The target is the biotin carboxyl carrier protein of acetyl-CoA carboxylase.

Target sequence: MSEVDAQLPGVFYRRPSPDADPYIKPGDKVEPGQTLGLIEVMKTYNEIKAETAGVITKVLLDDGDEVEVGQPLFELDES

Starting minibinder sequence: HDAILDFFKLALKNAERVIKDESLSVSKKIQYLESILNAIANLQNNVAPSEFSKSALDTLYELIDLIEKFIAAQ

Co-folded model of the target and the binder:
Amino acid sequence: MSEVDAQLPGVFYRRPSPDADPYIKPGDKVEPGQTLGLIEVMKTYNEIKAETAGVITKVLLDDGDEVEVGQPLFELDES
Amino acid sequence: HDAILDFFKLALKNAERVIKDESLSVSKKIQYLESILNAIANLQNNVAPSEFSKSALDTLYELIDLIEKFIAAQ
């Protein structure tokens, strides 16, 4: 069990736009480099990418939640 | 309202917290600090230099100095 943490302070989003589906949901398999969400910093969107392969077990925040560096965003079960 | 200054202050606060966090490895600290520097570089690509107030620039210099001194000490 590991966590994907915020690398930047900003505003968290699960999806690329309000009308889109989330990038991932609990149960999804992910690969290194796969986009999991966004952090908005000063109107610039920064992708949150998986560093390791595994299965997302939890999404810990919702769209619009403020985050700080080091804050857990997803729980990941590494394969 | 000076959003750039507010972001630099937040970045400095987060950098100070990361450096002092004894639960973090040096490698993880460097990873977070480099992410902050990359975000600043991206901001500079999207904002004209004239939009940086003196206070924002002073805060930025303090932030960069803090990060560079930490990395150099490793």
């Amino acid at each position: 069990m590991s966590e994907v943490d915020a690398q930047l302070p900003g505003v968290f989003y699960r999806r690329p736009s309000p009308d889109a589906d989330p990038y991932i949901k609990p149960g999804d398999k992910v690969e290194p480099g796969q986009t999991l969400g966004l952090i908005e910093v000063m109107k610039t969107y920064n992708e949150i990418k998986a560093e390791t392969a595994g299965v997302i077990t939890k999404v810990l925040l919702d769209d619009g939640d403020e985050v700080e560096v080091g804050q857990p965003l997803f729980e990941l079960d590494e394969s | 309202h000076d959003a750039i200054l507010d972001f630099f202050k937040l970045a400095l606060k987060n950098a100070e917290r990361v450096i002092k966090d004894e639960s973090l490895s040096v490698s993880k600290k460097i990873q977070y600090l480099e992410s902050i520097l990359n975000a600043i570089a991206n901001l500079q690509n999207n904002v004209a230099p004239s939009e940086f107030s003196k206070s924002a620039l002073d805060t930025l210099y303090e932030l960069i100095d803090l990060i560079e001194k930490f990395i150099a000490a490793q």

All structures and binding outcomes here are computed predictions, and none has been checked by experiment.

## Round 1: p.Ser35Leu

Ser35, in the binder's second helix, hydrogen-bonds to target Gln7 and rests against it. With p.Ser35Leu, the design is predicted to bind more weakly, and the model cannot place it reliably on the target. Leucine cannot form the side-chain hydrogen bond and may also be too bulky here. The starting design remains the running best.

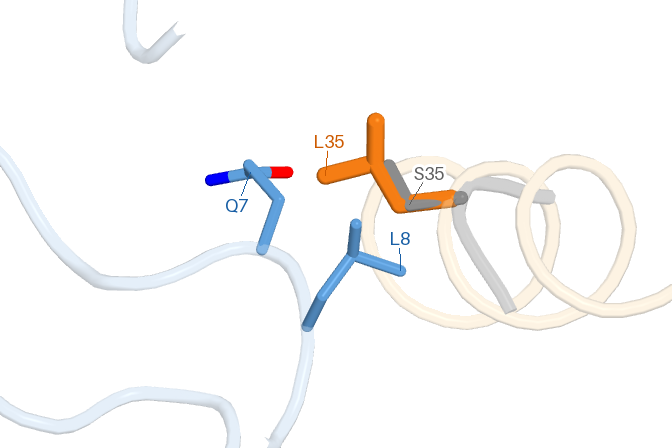
The change p.Ser35Leu is overlaid on the earlier pose near target Gln7 and Leu8, with the old side chain gray, the new one orange and target residues blue. These views use one predicted model apiece and draw its polar contacts as dashes; the description keeps to bonds found in a majority of the models.

## Round 2: p.Tyr32Leu

The change p.Tyr32Leu replaces a second-helix tyrosine that hydrogen-bonds to target Asp5 and lies against Gln7, Val69 and Gly70. The predicted effect is negative, and no dependable binding arrangement emerges. Leucine is hydrophobic but shorter and branched, so it probably cannot cover the surface that the flat ring spans. Tyr32 stays.

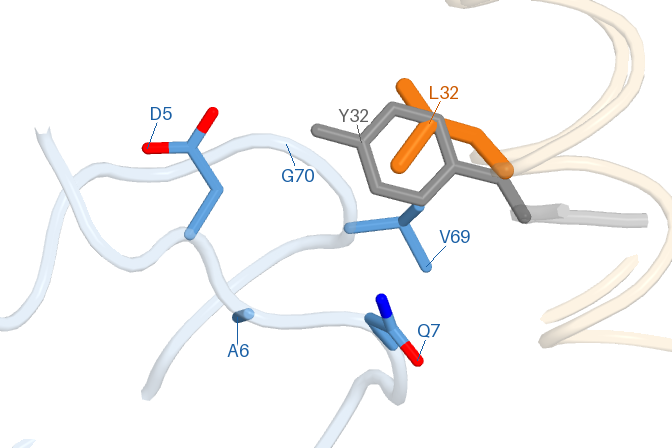
The site of p.Tyr32Leu is shown with target Asp5, Gln7, Val69 and Gly70.

## Round 3: p.Ala3Pro and p.Glu22Lys

Here p.Ala3Pro alters a first-helix residue touching target Met42, while p.Glu22Lys alters a loop residue with no lasting target contact. Predicted binding is about the same, and neither is kept. Pro3 still meets Met42 and Lys22 remains uninvolved, although binder Lys13 loses its salt bridge to target Glu68 and binder Ile36 leaves target Val69. Proline is probably tolerated because it falls near the start of the helix.

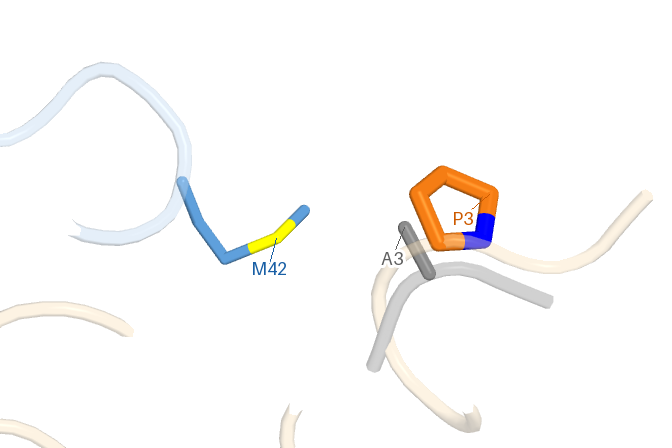
The change p.Ala3Pro appears beside target Met42.

## Round 4: p.Ala3Pro and p.Tyr32Glu

This round pairs p.Ala3Pro, next to target Met42, with p.Tyr32Glu, which removes the ring contacting target Asp5, Gln7, Val69 and Gly70. The pair comes out behind in the prediction and is dropped. Its placement is uncertain. A negative charge near Asp5 in place of the ring is a plausible cause, though neither change is tested alone.

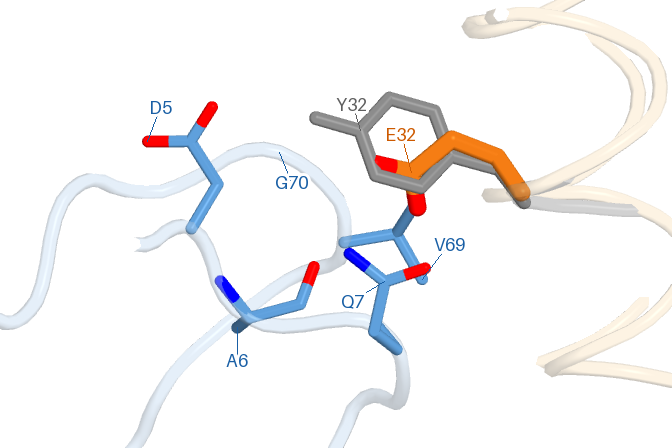
The change p.Tyr32Glu is overlaid on the earlier pose near target Asp5, Gln7, Val69 and Gly70.

## Round 5: p.Ala39Leu

Ala39 of the second helix sits against target Leu8, and p.Ala39Leu enlarges it. The modelled interface deteriorates, leaving no well-defined complex. The helix probably lies too close to the target here to admit a leucine, so alanine is retained.

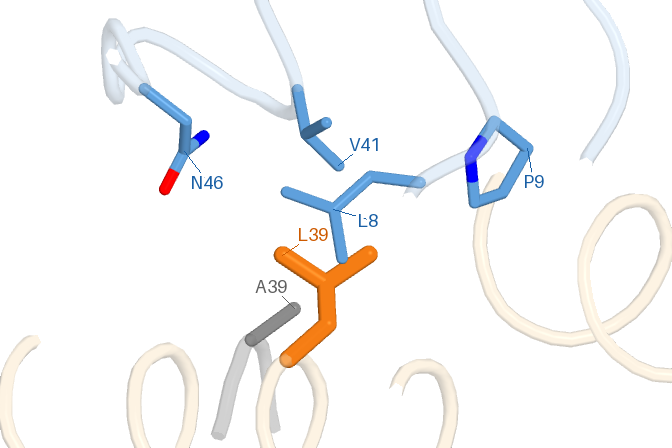
Target Leu8, Pro9, Val41 and Asn46 are drawn around p.Ala39Leu.

## Round 6: p.Phe7Asn

In the first helix, p.Phe7Asn exchanges a ring touching target Val41 and Met42 for a small polar group. The prediction hardly moves, and the running best stands. Asn7 keeps only the Met42 contact. Binder Phe8 takes over from Ala3 against Met42, and the salt bridge from binder Lys13 disappears. The neighbouring ring may partly make up for the missing one.

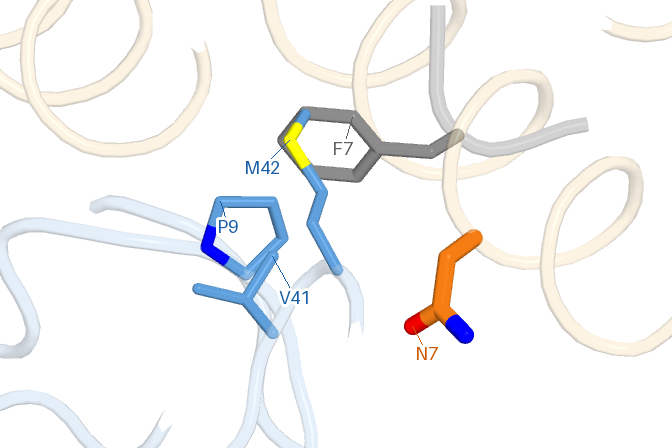
The change p.Phe7Asn is shown with target Pro9, Val41 and Met42.

## Round 7: p.Asn42Gln and p.Val47Tyr

The change p.Asn42Gln lengthens a second-helix residue that grazes target Asn46, and p.Val47Tyr enlarges a loop residue with no persistent target contact. Together they are predicted to make the design bind far more tightly, and it becomes the running best.

Gln42 brushes target Thr44 and Asn46, Tyr47 brushes target Met42 and Lys43, and the binder's own Asn46 gains a hydrogen bond to Thr44. Longer side chains may extend the interface along this edge, but such light contacts do not fully explain the gain, and neither change can be credited separately.

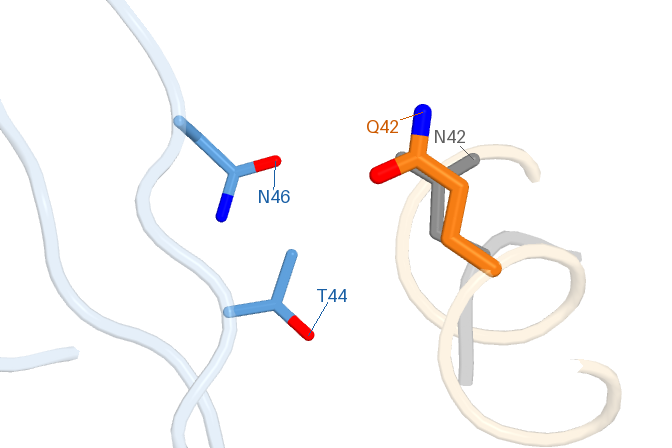
The change p.Asn42Gln appears with target Thr44 and Asn46.

## Round 8: p.Asn46His

Binder Asn46, at the end of the second helix, now hydrogen-bonds to target Thr44. With p.Asn46His, the design comes out level in the prediction and is set aside. His46 leans on target Lys43 and Thr44, and binder Phe7, Ser35 and Gln42 gain contacts. However, binder Lys13, Asn14 and Arg17 lose polar links to target Glu68 and Val69, so gains and losses may cancel.

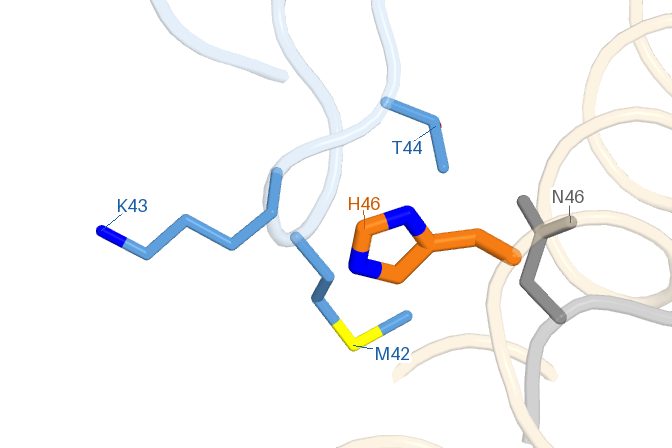
Target Met42, Lys43 and Thr44 are shown beside p.Asn46His.

## Round 9: p.Tyr32Gln

With p.Tyr32Gln, a neutral amide replaces the ring that reaches target Asp5 and covers Gln7, Val69 and Gly70. The predicted effect is strongly negative, and the variant, which has no reliable placement, is discarded. Glutamine can form hydrogen bonds, which suggests that this ability alone cannot substitute for tyrosine's broad surface.

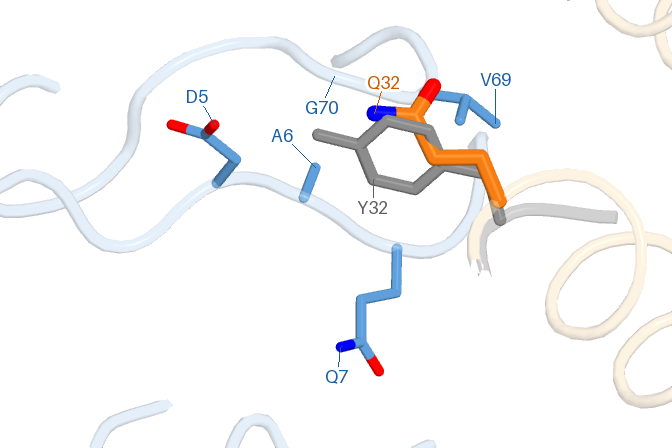
The change p.Tyr32Gln is drawn among target Asp5, Gln7, Val69 and Gly70.

## Round 10: p.Ile36Thr

Ile36 of the second helix contacts target Val69. After p.Ile36Thr, the design is predicted to bind much more weakly, and its position on the target becomes uncertain. Threonine is similarly branched but smaller and polar, so it probably weakens a hydrophobic patch. Ile36 is retained.

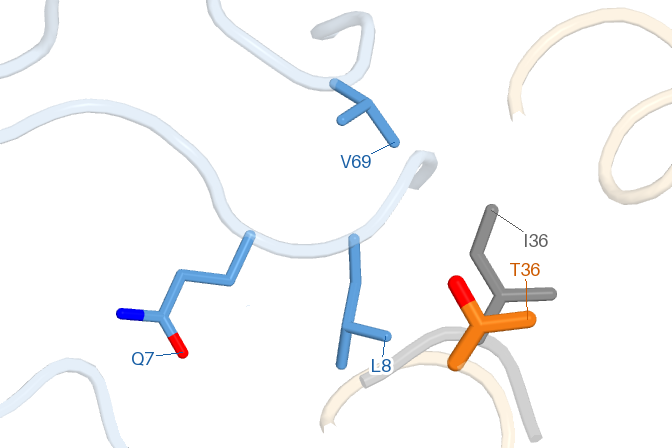
The site of p.Ile36Thr is shown with target Gln7, Leu8 and Val69.

## Round 11: p.Gln31Glu

The change p.Gln31Glu puts a charge on a second-helix residue that hydrogen-bonds to target Gln7 and Glu51. The predicted effect is neutral, so Gln31 stays. Glu31 keeps the bond to Gln7 but sits near the like charge of Glu51, while binder Ser35 gains a bond to Gln7. That bond, or screening by water, may offset the repulsion.

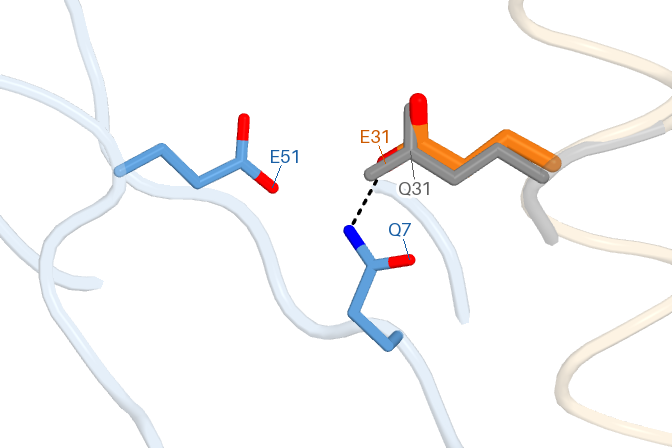
The change p.Gln31Glu appears with target Gln7 and Glu51.

## Round 12: p.Phe7Trp and p.Tyr32Arg

Here p.Phe7Trp enlarges the ring on target Val41 and Met42, and p.Tyr32Arg replaces the one contacting target Asp5, Gln7, Val69 and Gly70. The variant comes out far behind in the prediction and is not kept. No trustworthy complex is modelled. Earlier rounds cast suspicion on losing Tyr32, but this pair cannot separate the two effects.

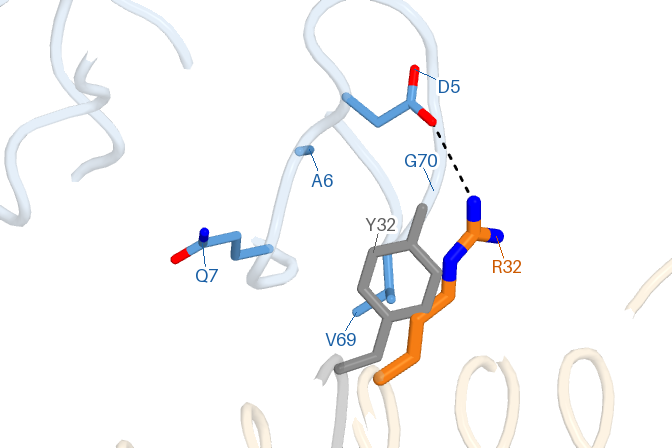
Target Asp5, Gln7, Val69 and Gly70 are drawn around p.Tyr32Arg.

## Round 13: p.Asn46Ile

The change p.Asn46Ile removes the binder amide that hydrogen-bonds to target Thr44. The modelled interface improves, giving a new running best. Ile46 rests against Thr44, binder Tyr47 settles on target Met42, and binder Gln42 hydrogen-bonds to target Asn46. Binder Ser35 also replaces Gln31 in bonding to target Gln7. A compact nonpolar contact at Thr44 may help to seat the neighbouring side chains.

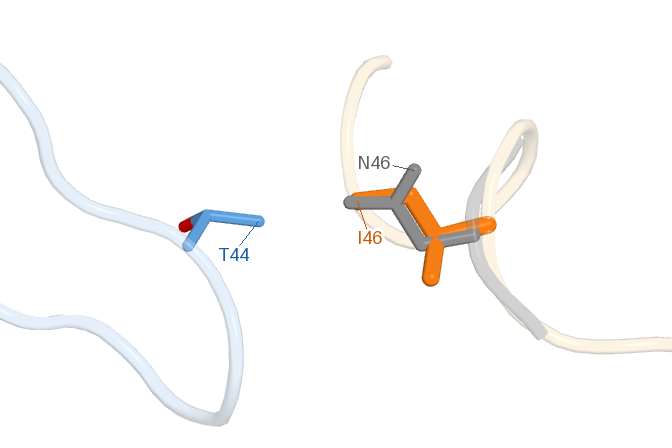
The change p.Asn46Ile is shown beside target Thr44.

## Round 14: p.Tyr32Lys

Binder Tyr32 still bonds to target Asp5 and lies over Gln7, Val69 and Gly70 when p.Tyr32Lys is introduced. The modelled interface deteriorates sharply, with no settled binding arrangement, and the change is dropped. Lysine could in principle pair with Asp5, but a flexible charged chain seems a poor substitute for the ring.

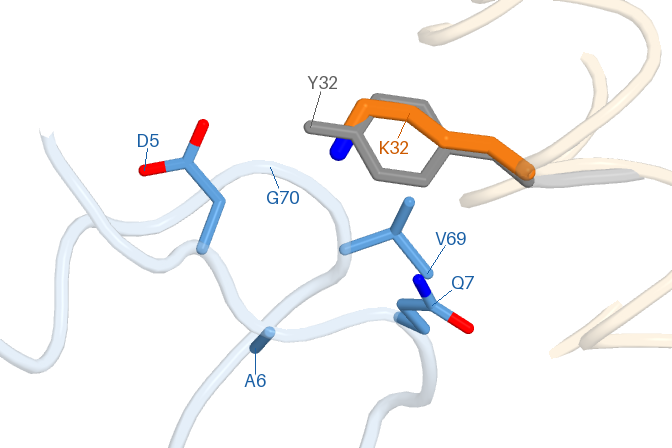
The change p.Tyr32Lys is overlaid on the earlier pose near target Asp5, Gln7, Val69 and Gly70.

## Round 15: p.Ile4Phe

Ile4, early in the first helix, only skims target Met42. With p.Ile4Phe, the design is predicted to bind more tightly and becomes the running best. Phe4 packs against Met42, while binder Phe7, Leu10 and Leu43 gain contacts with target Pro9, Glu68 and Val41, respectively. Binder Val18 and Tyr47 lose theirs with target Val69 and Lys43. The ring probably closes a gap that isoleucine leaves open.

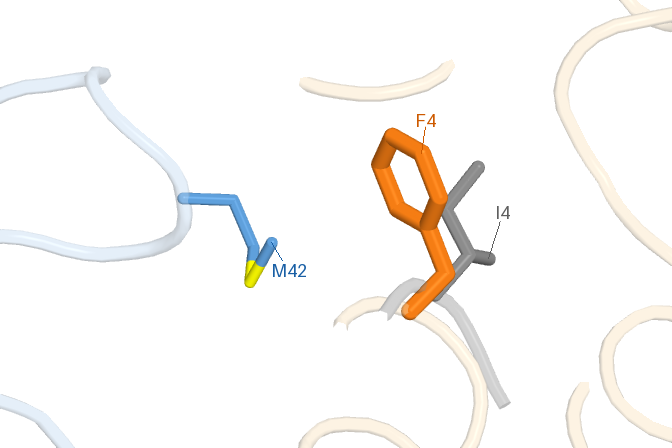
Target Met42 is drawn next to p.Ile4Phe.

## Round 16: p.Phe4Ile and p.Phe7His

The change p.Phe4Ile withdraws the new ring from target Met42, and p.Phe7His makes the ring on target Pro9, Val41 and Met42 smaller and more polar. The predicted effect is strongly negative, and both phenylalanines stay. The binder cannot be placed with any certainty. Reversing the previous round presumably contributes, but histidine's share is unknown.

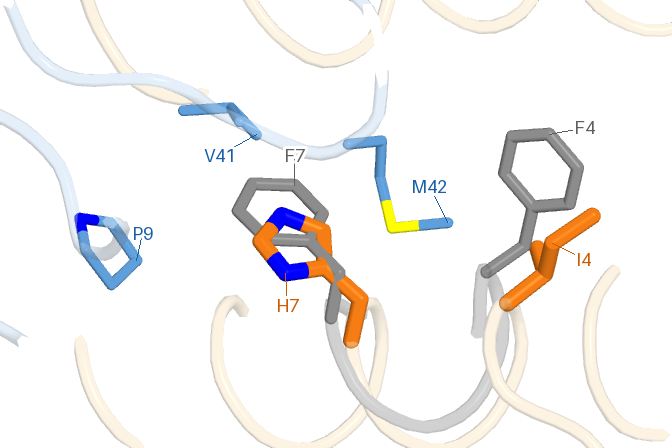
The changes p.Phe4Ile and p.Phe7His appear with target Pro9, Val41 and Met42.

## Round 17: p.Tyr32Asn

In the running best, Tyr32 covers target Gln7, Val69 and Gly70 without bonding to Asp5. The p.Tyr32Asn variant falls far behind in the prediction and is discarded. Asn32 reaches only Gln7. Binder Asn14 and Arg17 lose their hydrogen bonds to the backbone of target Val69, with Asn14 turning to Gln7 instead. The tyrosine may therefore help to hold the first helix in position as well.

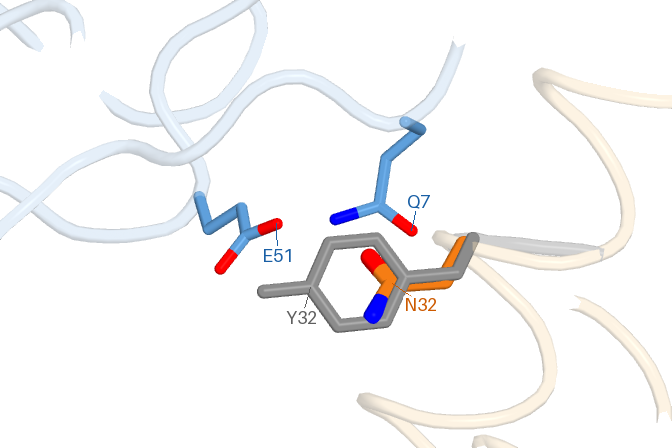
The change p.Tyr32Asn is shown near target Gln7 and Glu51, with the old binder overlaid on the new pose.

## Round 18: p.Phe7Trp

Now p.Phe7Trp is made alone, at the ring touching target Pro9, Val41 and Met42. The predicted effect is positive, and the change is carried forward. Trp7 keeps those contacts and adds a hydrogen bond to the Pro9 backbone. Binder Asn14 gains a bond to target Glu68, and binder Ile36 meets target Leu8. The indole likely helps by combining a broad surface with an NH donor. This also points to p.Tyr32Arg as the liability in round 12, although the background differs.

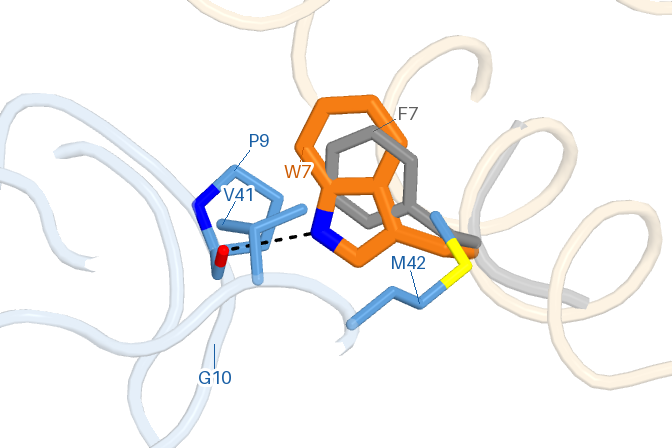
Target Pro9, Gly10, Val41 and Met42 are drawn around p.Phe7Trp.

## Round 19: p.Ala39Ser

The change p.Ala39Ser adds a hydroxyl to the alanine against target Leu8. Predicted binding is essentially unchanged, and Ala39 stays. Serine keeps the Leu8 contact. Set beside the leucine result, this suggests that small size matters more here than polarity.

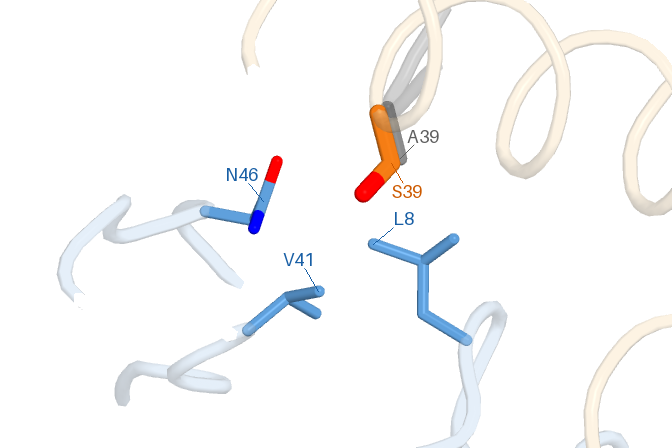
The change p.Ala39Ser is shown with target Leu8, Val41 and Asn46.

## The resulting design

The overall best is the design from round 18, which is predicted to bind far more tightly than the start. It carries p.Ile4Phe, p.Phe7Trp, p.Asn42Gln, p.Asn46Ile and p.Val47Tyr.

Final sequence: HDAFLDWFKLALKNAERVIKDESLSVSKKIQYLESILNAIAQLQNIYAPSEFSKSALDTLYELIDLIEKFIAAQ

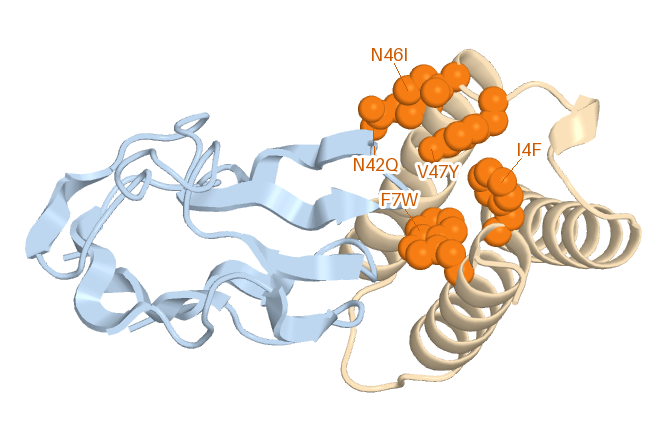
The final complex is shown with the target pale blue, the binder pale orange and side chains that differ from the start as orange spheres.

## What the target wants

On the binder's first helix, the predictions favor large aromatic side chains: Phe4 against target Met42, and Trp7 against target Pro9, Val41 and Met42, with a hydrogen bond to the Pro9 backbone. Further along, binder Leu10 adds packing, while Lys13, Asn14 and Arg17 supply polar links to target Glu68 and the Val69 backbone, though these positions are never varied.

On the second helix, they favor Tyr32 across target Gln7 and Val69, hydrophobic Ile36 near target Leu8, and small residues close by, namely serine at 35 and alanine or serine at 39. At the far end, they favor Gln42 and loop residue Tyr47, tested only as a pair, which hydrogen-bond to target Asn46 and the Met42 backbone. Isoleucine is preferred at binder position 46, although it is not among the final model's main contacts.

The predictions argue against leucine at 35 or 39, threonine at 36, and giving up the nonpolar rings at 4 and 7 together. Most consistently, they argue against replacing Tyr32 with a nonaromatic side chain, whether hydrophobic, polar or charged.